# Reading an antibody interface with an actinomycete carrier domain

An arginine projects from a helix near the start of the target, a carrier domain-containing protein from Actinomycetes, and meets both chains of an antibody Fv. We examine this interface one substitution at a time. All structures and binding effects here are computed estimates that only experiments could confirm.

Target sequence: MHTWDQRFESLLRAVLHDLPDDQQLTADLDTRAAGLTSLAAVDLLLNIEAAYGISIPEDLLKFESFRTPGALWSLVSLVVDRAADTDIANR

Starting Fv: VH: DVQLQESGPSLVKPSQTLSLTCSVTGDSITRGYWSWIRKFPGNRLEYMGYVFPDGDAYYNPSLKSRISITRDTSKNQYYLDLNSVTTEDTATYYCANGVGVYWGQGTLVTVSA VL: DIVLTQSPATLSVTPGNSVSLSCRASQSVSAFLHWYQQKSHESPRLLIKYVKKLESGIPSRFSGSGSGTDFTLSINSVETEDFGMYFCQQDKSSPYTFGGGTKLEIK

In silico complex, binder last:
């Protein structure tokens, strides 16, 4: 079961080259085991920012945020929720 | 100075395929996602679907197997094909970037015998 | 599909007065709720993204509020250039959907 939308699913699958197309993208999946590289993680971040129209503050970026789809979606959700709060919208 | 511009026919006969092109200048379609949206007579907006730079596309279930959205990143263009049109497909068609900041000017497509 | 119900369908206002436009979602859209303006013969214009974030270049008389299923677009001291259609739009869940719109017109 996914709490994220199709655009997140598509962006993440595009960088998980070792994940079979018929395998479910689960919230606790180990992204490194599924083929995520450090370079691809940077590209993924840029695409998430473009797709959601957000800017993820550098101080919120952690190694753990990319370890699983659930952790990454939580980061995206946090930034979206803070964009609905004027304090975060200025970053 | 990002611009999107729709091009294609303004008149299509029933049962034919409606084909539109969105040309993007001032930004690259290699990031984010890119959408087609239409406005019916009576001011109803319908989000038709969107395409990612790698070619993955997602469609409104109401359009099901009739719709195809594709792209050509080397031309910085993306496309709408809507098959088997009826008069109910008469609408103004817009292309837009996924976040909805940039829109084309819209093109009215009339489906009439 | 998430249905967005906007009310009222038409809102008549004298310039200088303030108004609020309602958008109600059939299920939670979290903060994935955006507002557009569309004037006659123009493309939609993004006013507010993520409930409250005013898009660059949009006058500060526009503001948004709400959460989850109930959202409001407010216009403080309506100007003549503000008349037209207003749509809410959600991108929480595919298919993305628009509300039916509120027409803001001069009283």
């Amino acid at each position: 079961m996914h709490t994220w939308d199709q655009r997140f699913e598509s962006l993440l699958r595009a960088v998980l080259h070792d994940l079979p197309d018929d395998q479910q993208l689960t919230a606790d999946l180990d992204t490194r085991a599924a083929g995520l590289t450090s370079l691809a993680a940077v590209d993924l971040l840029l695409n998430i920012e473009a797709a959601y129209g957000i800017s993820i503050p550098e101080d919120l970026l952690k190694f753990e945020s990319f370890r699983t789809p659930g952790a990454l979606w939580s980061l995206v959700s946090l930034v979206v929720d803070r964009a609905a709060d004027t304090d975060i919208a200025n970053r | 100075d990002v611009q999107l511009q729709e091009s294609g026919p303004s008149l299509v006969k029933p049962s034919q395929t409606l084909s539109l092109t969105c040309s993007v200048t001032g930004d690259s379609i290699t990031r984010g996602y890119w959408s087609w949206i239409r406005k019916f007579p009576g001011n109803r907006l319908e989000y038709m679907g969107y395409v990612f730079p790698d070619g993955d596309a997602y469609y409104n279930p109401s359009l099901k197997s009739r719709i195809s959205i594709t792209r050509d990143t080397s031309k910085n263009q993306y496309y709408l094909d809507l098959n088997s049109v009826t008069t109910e497909d008469t609408a103004t068609y817009y292309c837009a970037n996924g976040v909805g900041v940039y829109w084309g000017q819209g093109t009215l497509v009339t489906v009439s015998a | 599909d998430i249905v967005l119900t906007q009310s009222p369908a038409t809102l008549s206002v004298t310039p200088g007065n303030s108004v609020s436009l309602s958008c109600r979602a059939s299920q939670s859209v979290s903060a994935f709720l955006h507002w557009y303006q569309q004037k006659s013969h123009e493309s939609p214009r993004l006013l507010i993204k993520y409930v409250k974030k005013l898009e660059s270049g949009i006058p500060s008389r526009f503001s948004g509020s709400g959460s989850g299923t109930d959202f409001t677009l407010s216009i403080n001291s309506v100007e003549t250039e503000d008349f037209g259609m207003y749509f809410c739009q959600q991108d929480k869940s595919s298919p993305y959907t628009f509300g039916g719109g509120t027409k803001l017109e001069i009283k």

Numbering runs sequentially along each chain, without a standard antibody scheme. Each candidate is compared with the template, the best design so far.

Initially, target Arg7 lies among heavy-chain Tyr33, heavy-chain Phe52 and light-chain Asp91. Light-chain Phe32 and Tyr50 cover a largely hydrophobic patch around target Tyr52 and Val80, while heavy-chain Arg31 pairs with target Asp43.

## Light-chain p.Ser94Asp

Predicted binding to the target under p.Ser94Asp is improved. The CDR-L3 serine donates or accepts a hydrogen bond with target Gln6, whereas aspartate only grazes that residue. However, heavy-chain Tyr58 now hydrogen-bonds to target Gln6, and light-chain Tyr96 to target Arg7, so the benefit may be indirect. This candidate becomes the template.

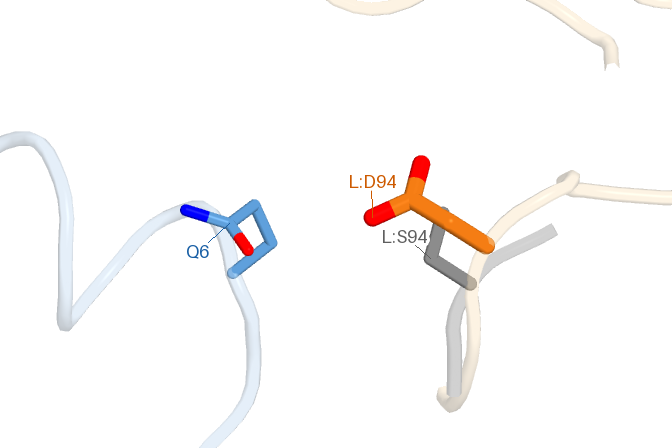
Light-chain p.Ser94Asp beside target Gln6, with the old side chain gray, the new one orange and target residues blue. The close-ups each come from a single predicted structure, whose polar contacts are dashed; the text goes by what most predictions agree on, which may be fewer bonds.

## Light-chain p.Phe32Val

If the template is edited by p.Phe32Val, it is expected to bind much less strongly. In CDR-L1, phenylalanine rests against target Tyr52, Trp73 and Val80. The valine candidate yields no reliable bound structure, so its contacts cannot be read. Plausibly, the short, branched side chain cannot span this patch. Phenylalanine stays.

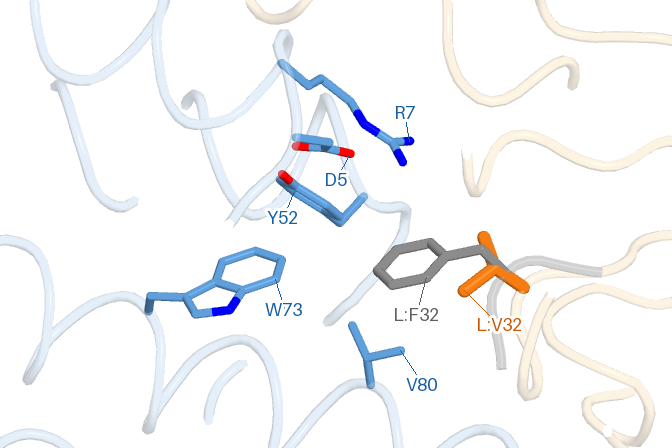
Light-chain p.Phe32Val with target Asp5, Arg7, Tyr52, Trp73 and Val80.

## Heavy-chain p.Asp56Thr

Carrying p.Asp56Thr, the binder surpasses the template in predicted binding. The CDR-H2 aspartate has no consistent partner on the target, and threonine merely brushes target Ser10. Removing a charge from the interface rim might help, but the contacts do not explain the gain. Threonine joins the template.

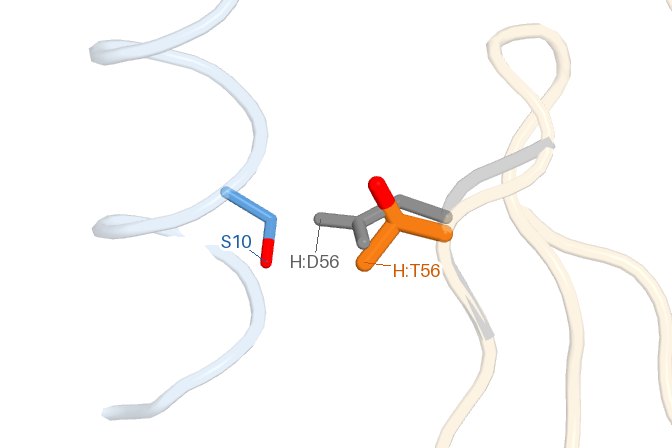
Heavy-chain p.Asp56Thr beside target Ser10.

## Heavy-chain p.Tyr33Phe

The computed verdict on p.Tyr33Phe is a probable loss in affinity. Phenylalanine preserves this CDR-H1 residue's packing against target Arg7 and Ala51, but cannot form tyrosine's hydrogen bond to the arginine. Because the two side chains differ only by a hydroxyl, that bond is the likely cause. Tyrosine is retained.

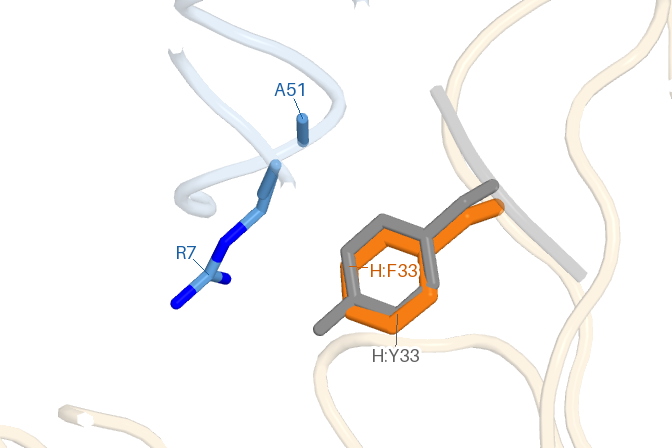
Heavy-chain p.Tyr33Phe with target Arg7 and Ala51.

## Heavy-chain p.Val99Asn

Modelled affinity following p.Val99Asn increases relative to the template. The CDR-H3 valine lies against target Tyr52 and Gly53. Asparagine keeps the glycine contact and hydrogen-bonds to the backbone of target Ala50. An amide suits exposed backbone at the end of a helix, which may outweigh losing both the tyrosine contact and the bond from light-chain Lys49 to the target Gly53 backbone. The substitution is carried forward.

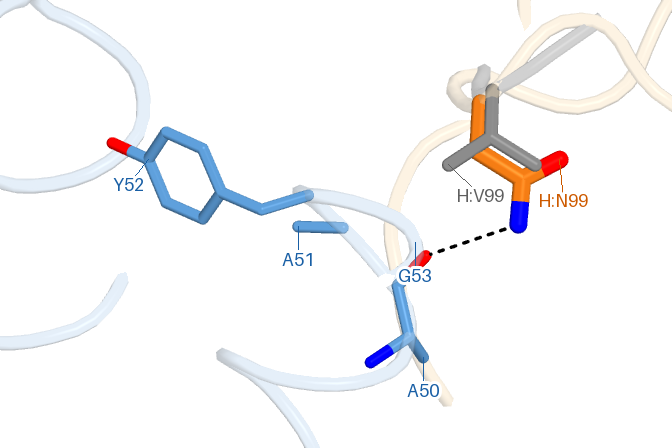
Heavy-chain p.Val99Asn with target Ala50, Ala51, Tyr52 and Gly53.

## Heavy-chain p.Gly98Asp

Binding under p.Gly98Asp is predicted to be severely impaired. This CDR-H3 glycine scarcely reaches target Ala51; aspartate presses against it, placing a charge beside a methyl group. Heavy-chain Gly32, Tyr58 and Asn99 lose hydrogen bonds to target Asn47, Ser10 and Ala50, respectively. New contacts from heavy-chain Arg31 and light-chain Lys92 apparently cannot compensate, suggesting that the loop has little spare room. Glycine stays.

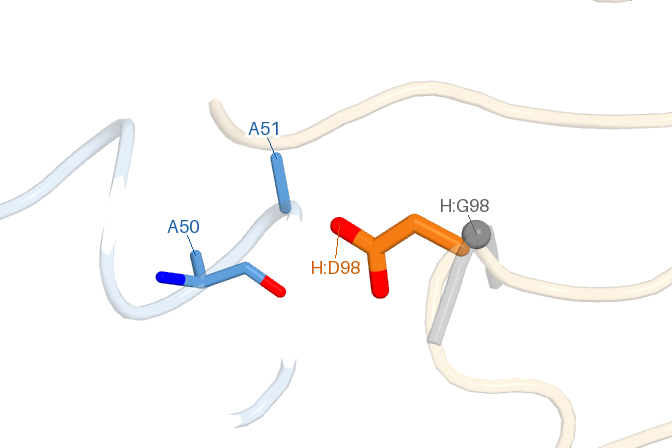
Heavy-chain p.Gly98Asp with target Ala50 and Ala51.

## Light-chain p.Tyr50Leu

With p.Tyr50Leu, the binder is expected to hold the target less strongly. The CDR-L2 tyrosine hydrogen-bonds to the backbone of target Tyr52 and covers target Ile54, Val80 and Ala83. Leucine keeps only the valine and alanine contacts. Elsewhere, heavy-chain Tyr50 parts from target Arg7, and light-chain Phe32 from target Trp73. Hydrophobicity alone seems insufficient, and the template is unchanged.

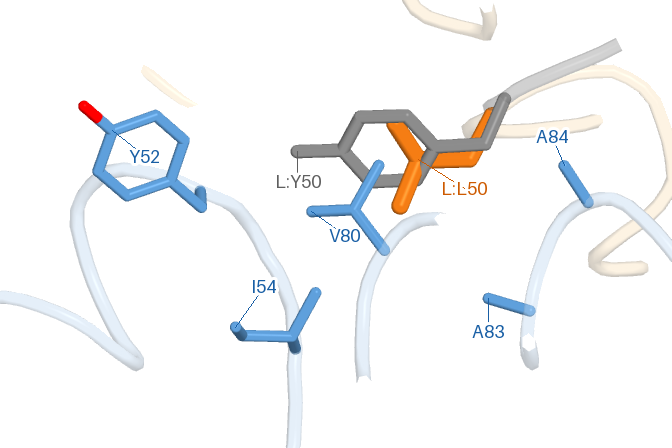
Light-chain p.Tyr50Leu with target Tyr52, Ile54, Val80, Ala83 and Ala84.

## Light-chain p.Phe32Tyr

Carrying p.Phe32Tyr, the binder roughly matches the template in computed binding. The ring still meets target Tyr52 and Val80, although its contact with target Trp73 lapses, as does that of heavy-chain Tyr50 with target Arg7. Set beside valine, this result suggests that the position needs an aromatic ring and tolerates a hydroxyl. The template keeps phenylalanine.

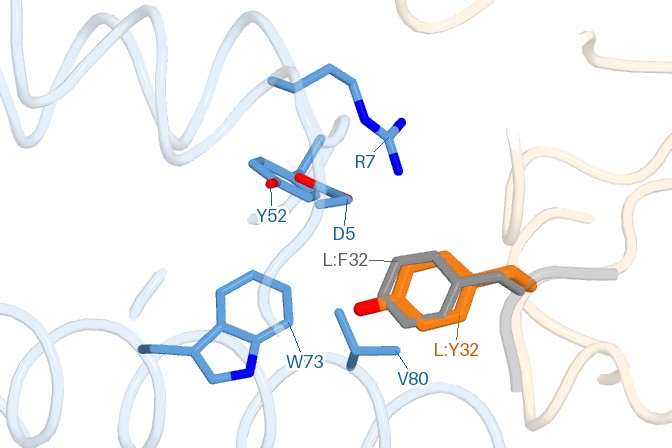
Light-chain p.Phe32Tyr with target Asp5, Arg7, Tyr52, Trp73 and Val80.

## Heavy-chain p.Phe52Tyr

For p.Phe52Tyr, the prediction is a large loss in affinity. The CDR-H2 phenylalanine nestles against target Arg7, Ser10 and Leu11. Tyrosine retains the serine and leucine but loses the arginine, as does heavy-chain Tyr50; light-chain Phe32 also leaves target Trp73. The added hydroxyl gains no hydrogen bond to the target and may displace the ring from a snug site. Phenylalanine remains.

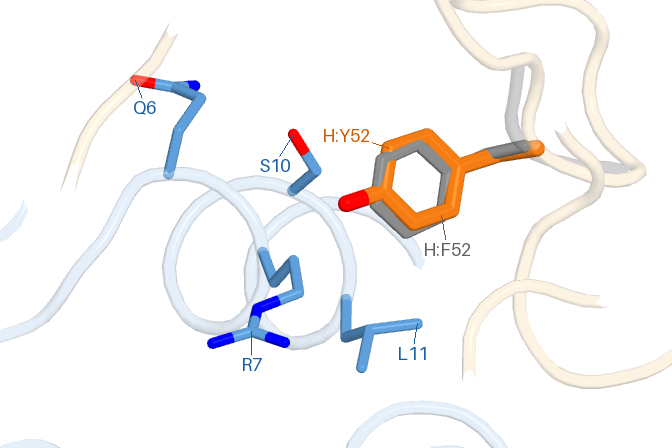
Heavy-chain p.Phe52Tyr with target Gln6, Arg7, Ser10 and Leu11.

## Light-chain p.Tyr50Ser

Predicted affinity following p.Tyr50Ser decreases sharply. Serine only skims target Val80 and Ala83, giving up tyrosine's contact with target Ile54 and its bond to the target Tyr52 backbone. Heavy-chain Gly32 also loses its bond to target Asn47. A hydroxyl on so short a side chain presumably cannot reach the backbone, and leaves the hydrophobic surface uncovered. The candidate is set aside.

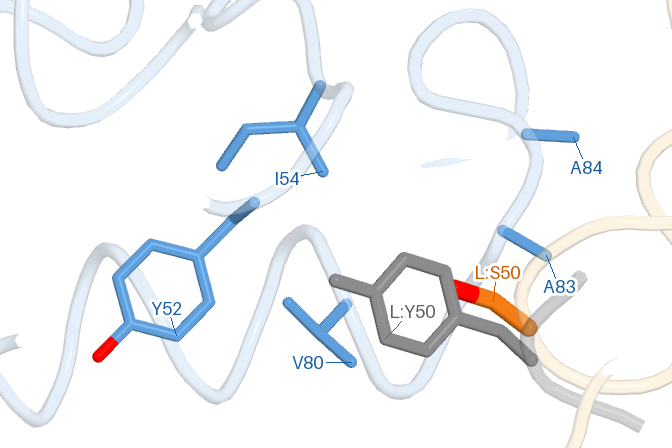
Light-chain p.Tyr50Ser with target Tyr52, Ile54, Val80, Ala83 and Ala84.

## Light-chain p.Tyr50Ile

Modelled binding under p.Tyr50Ile is greatly impaired. Isoleucine contacts target Val80, Ala83 and Ala84, but misses target Ile54 and the Tyr52 backbone. Light-chain Lys53 gains a bond to the target Gly53 backbone, while light-chain Phe32 loses target Trp73. Branching near the backbone might explain why isoleucine fares worse than leucine, though the contacts do not settle this. Tyrosine stays.

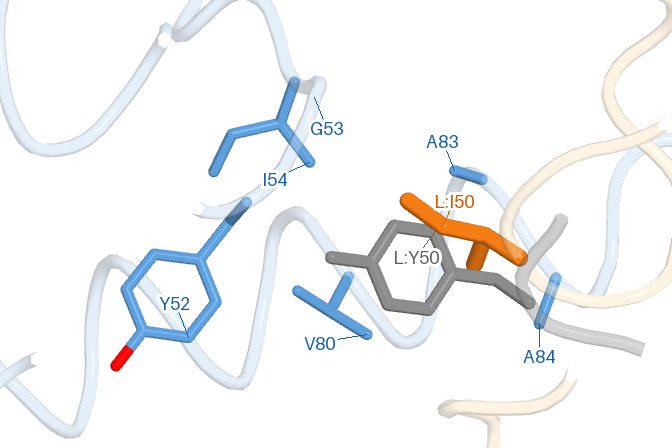
Light-chain p.Tyr50Ile with target Tyr52, Gly53, Ile54, Val80, Ala83 and Ala84.

## Heavy-chain p.Gly32His

If edited by p.Gly32His, the Fv is predicted to bind less strongly. In the template, this CDR-H1 glycine hydrogen-bonds through its backbone to target Asn47. Histidine loses that bond, only glances off target Ala50, and changes how the antibody sits. Heavy-chain Arg31 leaves target Asp43 and Leu46, while light-chain Phe32 picks up target Trp4 and Asp5. The ring probably obstructs a close approach, and glycine is kept.

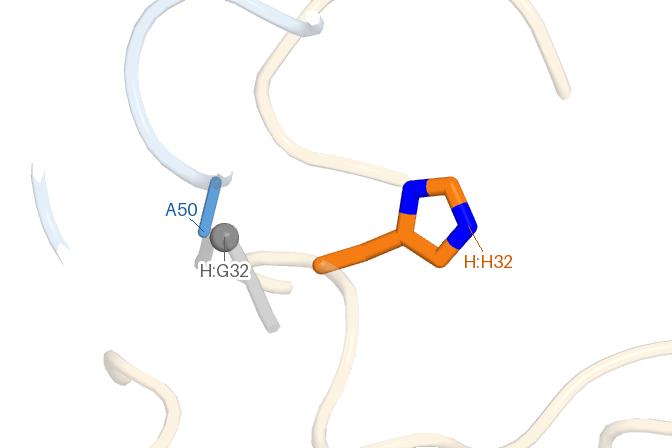
Heavy-chain p.Gly32His beside target Ala50, with the old binder superimposed on the new pose.

## Light-chain p.Asp91Leu

Carrying p.Asp91Leu, the binder falls far below the template in expected binding. At this CDR-L3 position, leucine preserves the packing and backbone hydrogen bond with target Arg7, but not aspartate's salt bridge. Heavy-chain Gly32 and Asn99 also lose their hydrogen bonds, although light-chain Lys49 recovers its own. Leaving an enclosed arginine without its countercharge is the likely main cost. Aspartate is retained.

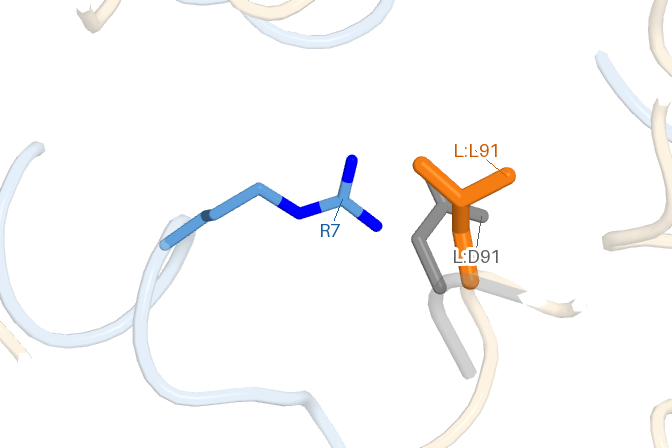
Light-chain p.Asp91Leu beside target Arg7.

## Heavy-chain p.Arg31Ile

The computed reading of p.Arg31Ile is probably no real difference in affinity. The CDR-H1 arginine forms a salt bridge with target Asp43 and leans on target Leu46. Isoleucine makes only faint contact with target Leu46, Asn47 and Ala50, and light-chain Phe32 loses target Trp73. This salt bridge may be worth little because water competes for charges at an interface edge. The template stands.

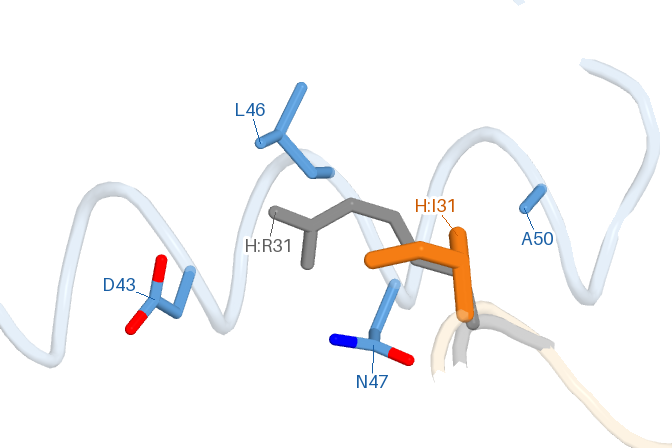
Heavy-chain p.Arg31Ile with target Asp43, Leu46, Asn47 and Ala50.

## Light-chain p.Asp94Thr

Predicted affinity following p.Asp94Thr is essentially maintained. Threonine, like aspartate, just grazes target Gln6. Since a neutral residue serves about equally well, the earlier gain over serine is unlikely to depend on negative charge. Aspartate remains in the template.

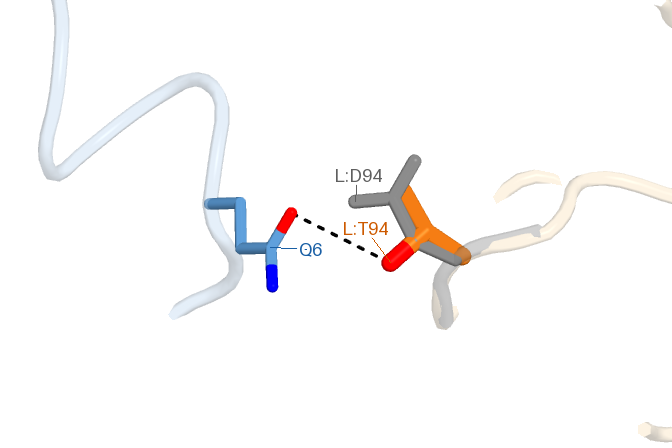
Light-chain p.Asp94Thr beside target Gln6.

## Heavy-chain p.Tyr33Glu

Computed binding under p.Tyr33Glu is heavily impaired. Glutamate replaces tyrosine's hydrogen bond to target Arg7 with a salt bridge, but loses target Ala51. Heavy-chain Tyr50 and Phe52 both part from the arginine, and the latter from target Leu11, while heavy-chain Pro53 gains target Leu11 and Asn47. An extra charge pair seems a poor exchange for the aromatic enclosure. Tyrosine stays.

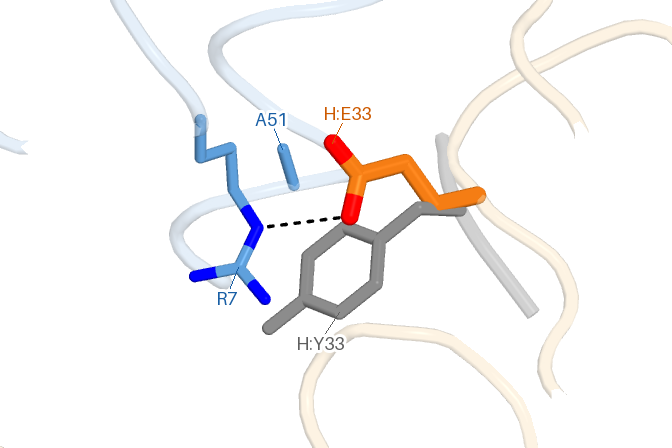
Heavy-chain p.Tyr33Glu with target Arg7 and Ala51.

## Heavy-chain p.Gly32Asn

With p.Gly32Asn, the binder is expected to bind less strongly. Asparagine forfeits glycine's backbone bond to target Asn47 and lightly touches target Ala50 and Arg91. The antibody again settles differently: heavy-chain Arg31 loses its partners, and heavy-chain Phe52 trades target Ser10 for Ala51. Similar outcomes from histidine and asparagine suggest that added bulk is the difficulty. Glycine remains.

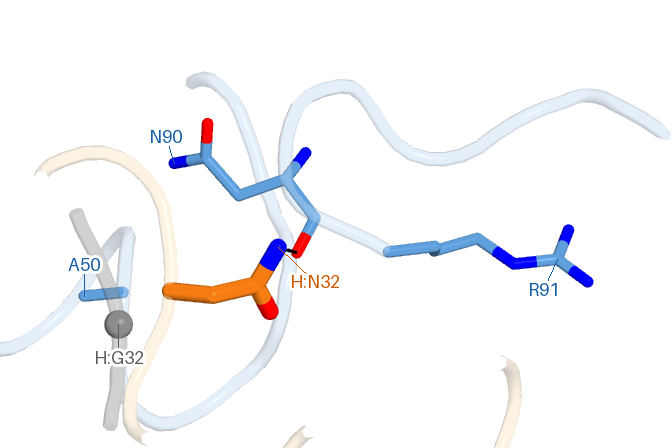
Heavy-chain p.Gly32Asn with target Ala50, Asn90 and Arg91, with the old binder superimposed on the new pose.

## Heavy-chain p.Arg31Asn

Carrying p.Arg31Asn, the binder is about level with the template in predicted binding. Asparagine gives up target Asp43 and Leu46 and finds no lasting partner. Heavy-chain Tyr50 and light-chain Asp94 gain bonds to the target backbone, though the latter nears the like charge of target Asp5; heavy-chain Gly32 and Tyr58 lose bonds to target Asn47 and Ser10. These changes may offset one another. As with isoleucine, arginine appears dispensable, but the template keeps it.

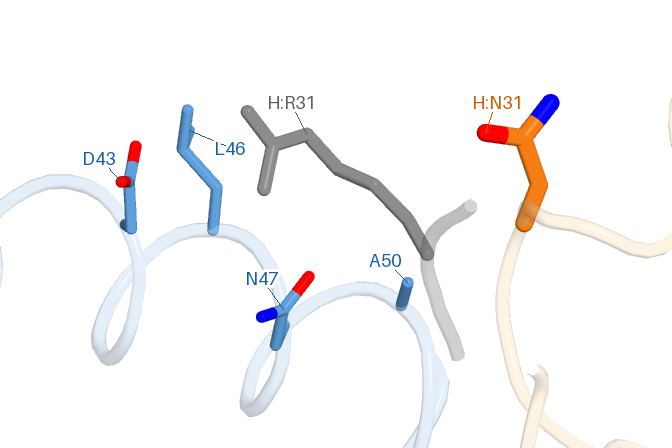
Heavy-chain p.Arg31Asn with target Asp43, Leu46, Asn47 and Ala50.

## The resulting design

The best design combines light-chain p.Ser94Asp with heavy-chain p.Asp56Thr + p.Val99Asn. Its interface is modelled with confidence, and its predicted binding is far better than that of the starting Fv.

Final Fv: VH: DVQLQESGPSLVKPSQTLSLTCSVTGDSITRGYWSWIRKFPGNRLEYMGYVFPDGTAYYNPSLKSRISITRDTSKNQYYLDLNSVTTEDTATYYCANGNGVYWGQGTLVTVSA VL: DIVLTQSPATLSVTPGNSVSLSCRASQSVSAFLHWYQQKSHESPRLLIKYVKKLESGIPSRFSGSGSGTDFTLSINSVETEDFGMYFCQQDKSDPYTFGGGTKLEIK

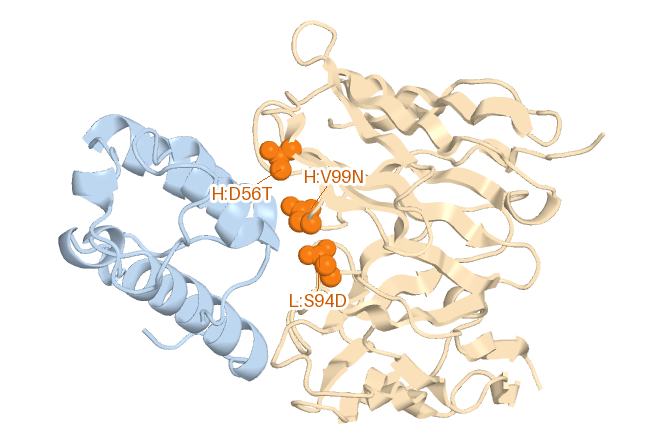
The whole final complex, with the target pale blue, the binder pale orange and side chains that differ from the start as orange spheres.

## What this target wants from a binder

The predictions favor surrounding target Arg7 with a countercharge and aromatic rings: aspartate at light-chain 91, tyrosine at heavy-chain 33 and phenylalanine at heavy-chain 52, with heavy-chain Tyr50 and light-chain Tyr96 alongside. The patch around target Tyr52 and Val80 calls for phenylalanine or tyrosine at light-chain 32, and for tyrosine at light-chain 50, where it combines broad packing with a backbone hydrogen bond.

Near target Asn47, Ala50 and Ala51, the models prefer glycine at heavy-chain 32 and 98, and asparagine at heavy-chain 99 to engage the backbone. The rim allows more choice: heavy-chain 31 accepts arginine, isoleucine or asparagine, light-chain 94 accepts aspartate or threonine, and heavy-chain 56 does better with threonine than aspartate.

The changes to avoid, on these predictions, are crowding the glycine positions, removing the charge at light-chain 91, adding a hydroxyl at heavy-chain 52 or removing one at heavy-chain 33, and trading the central aromatic rings for smaller side chains, even one that offers a new salt bridge.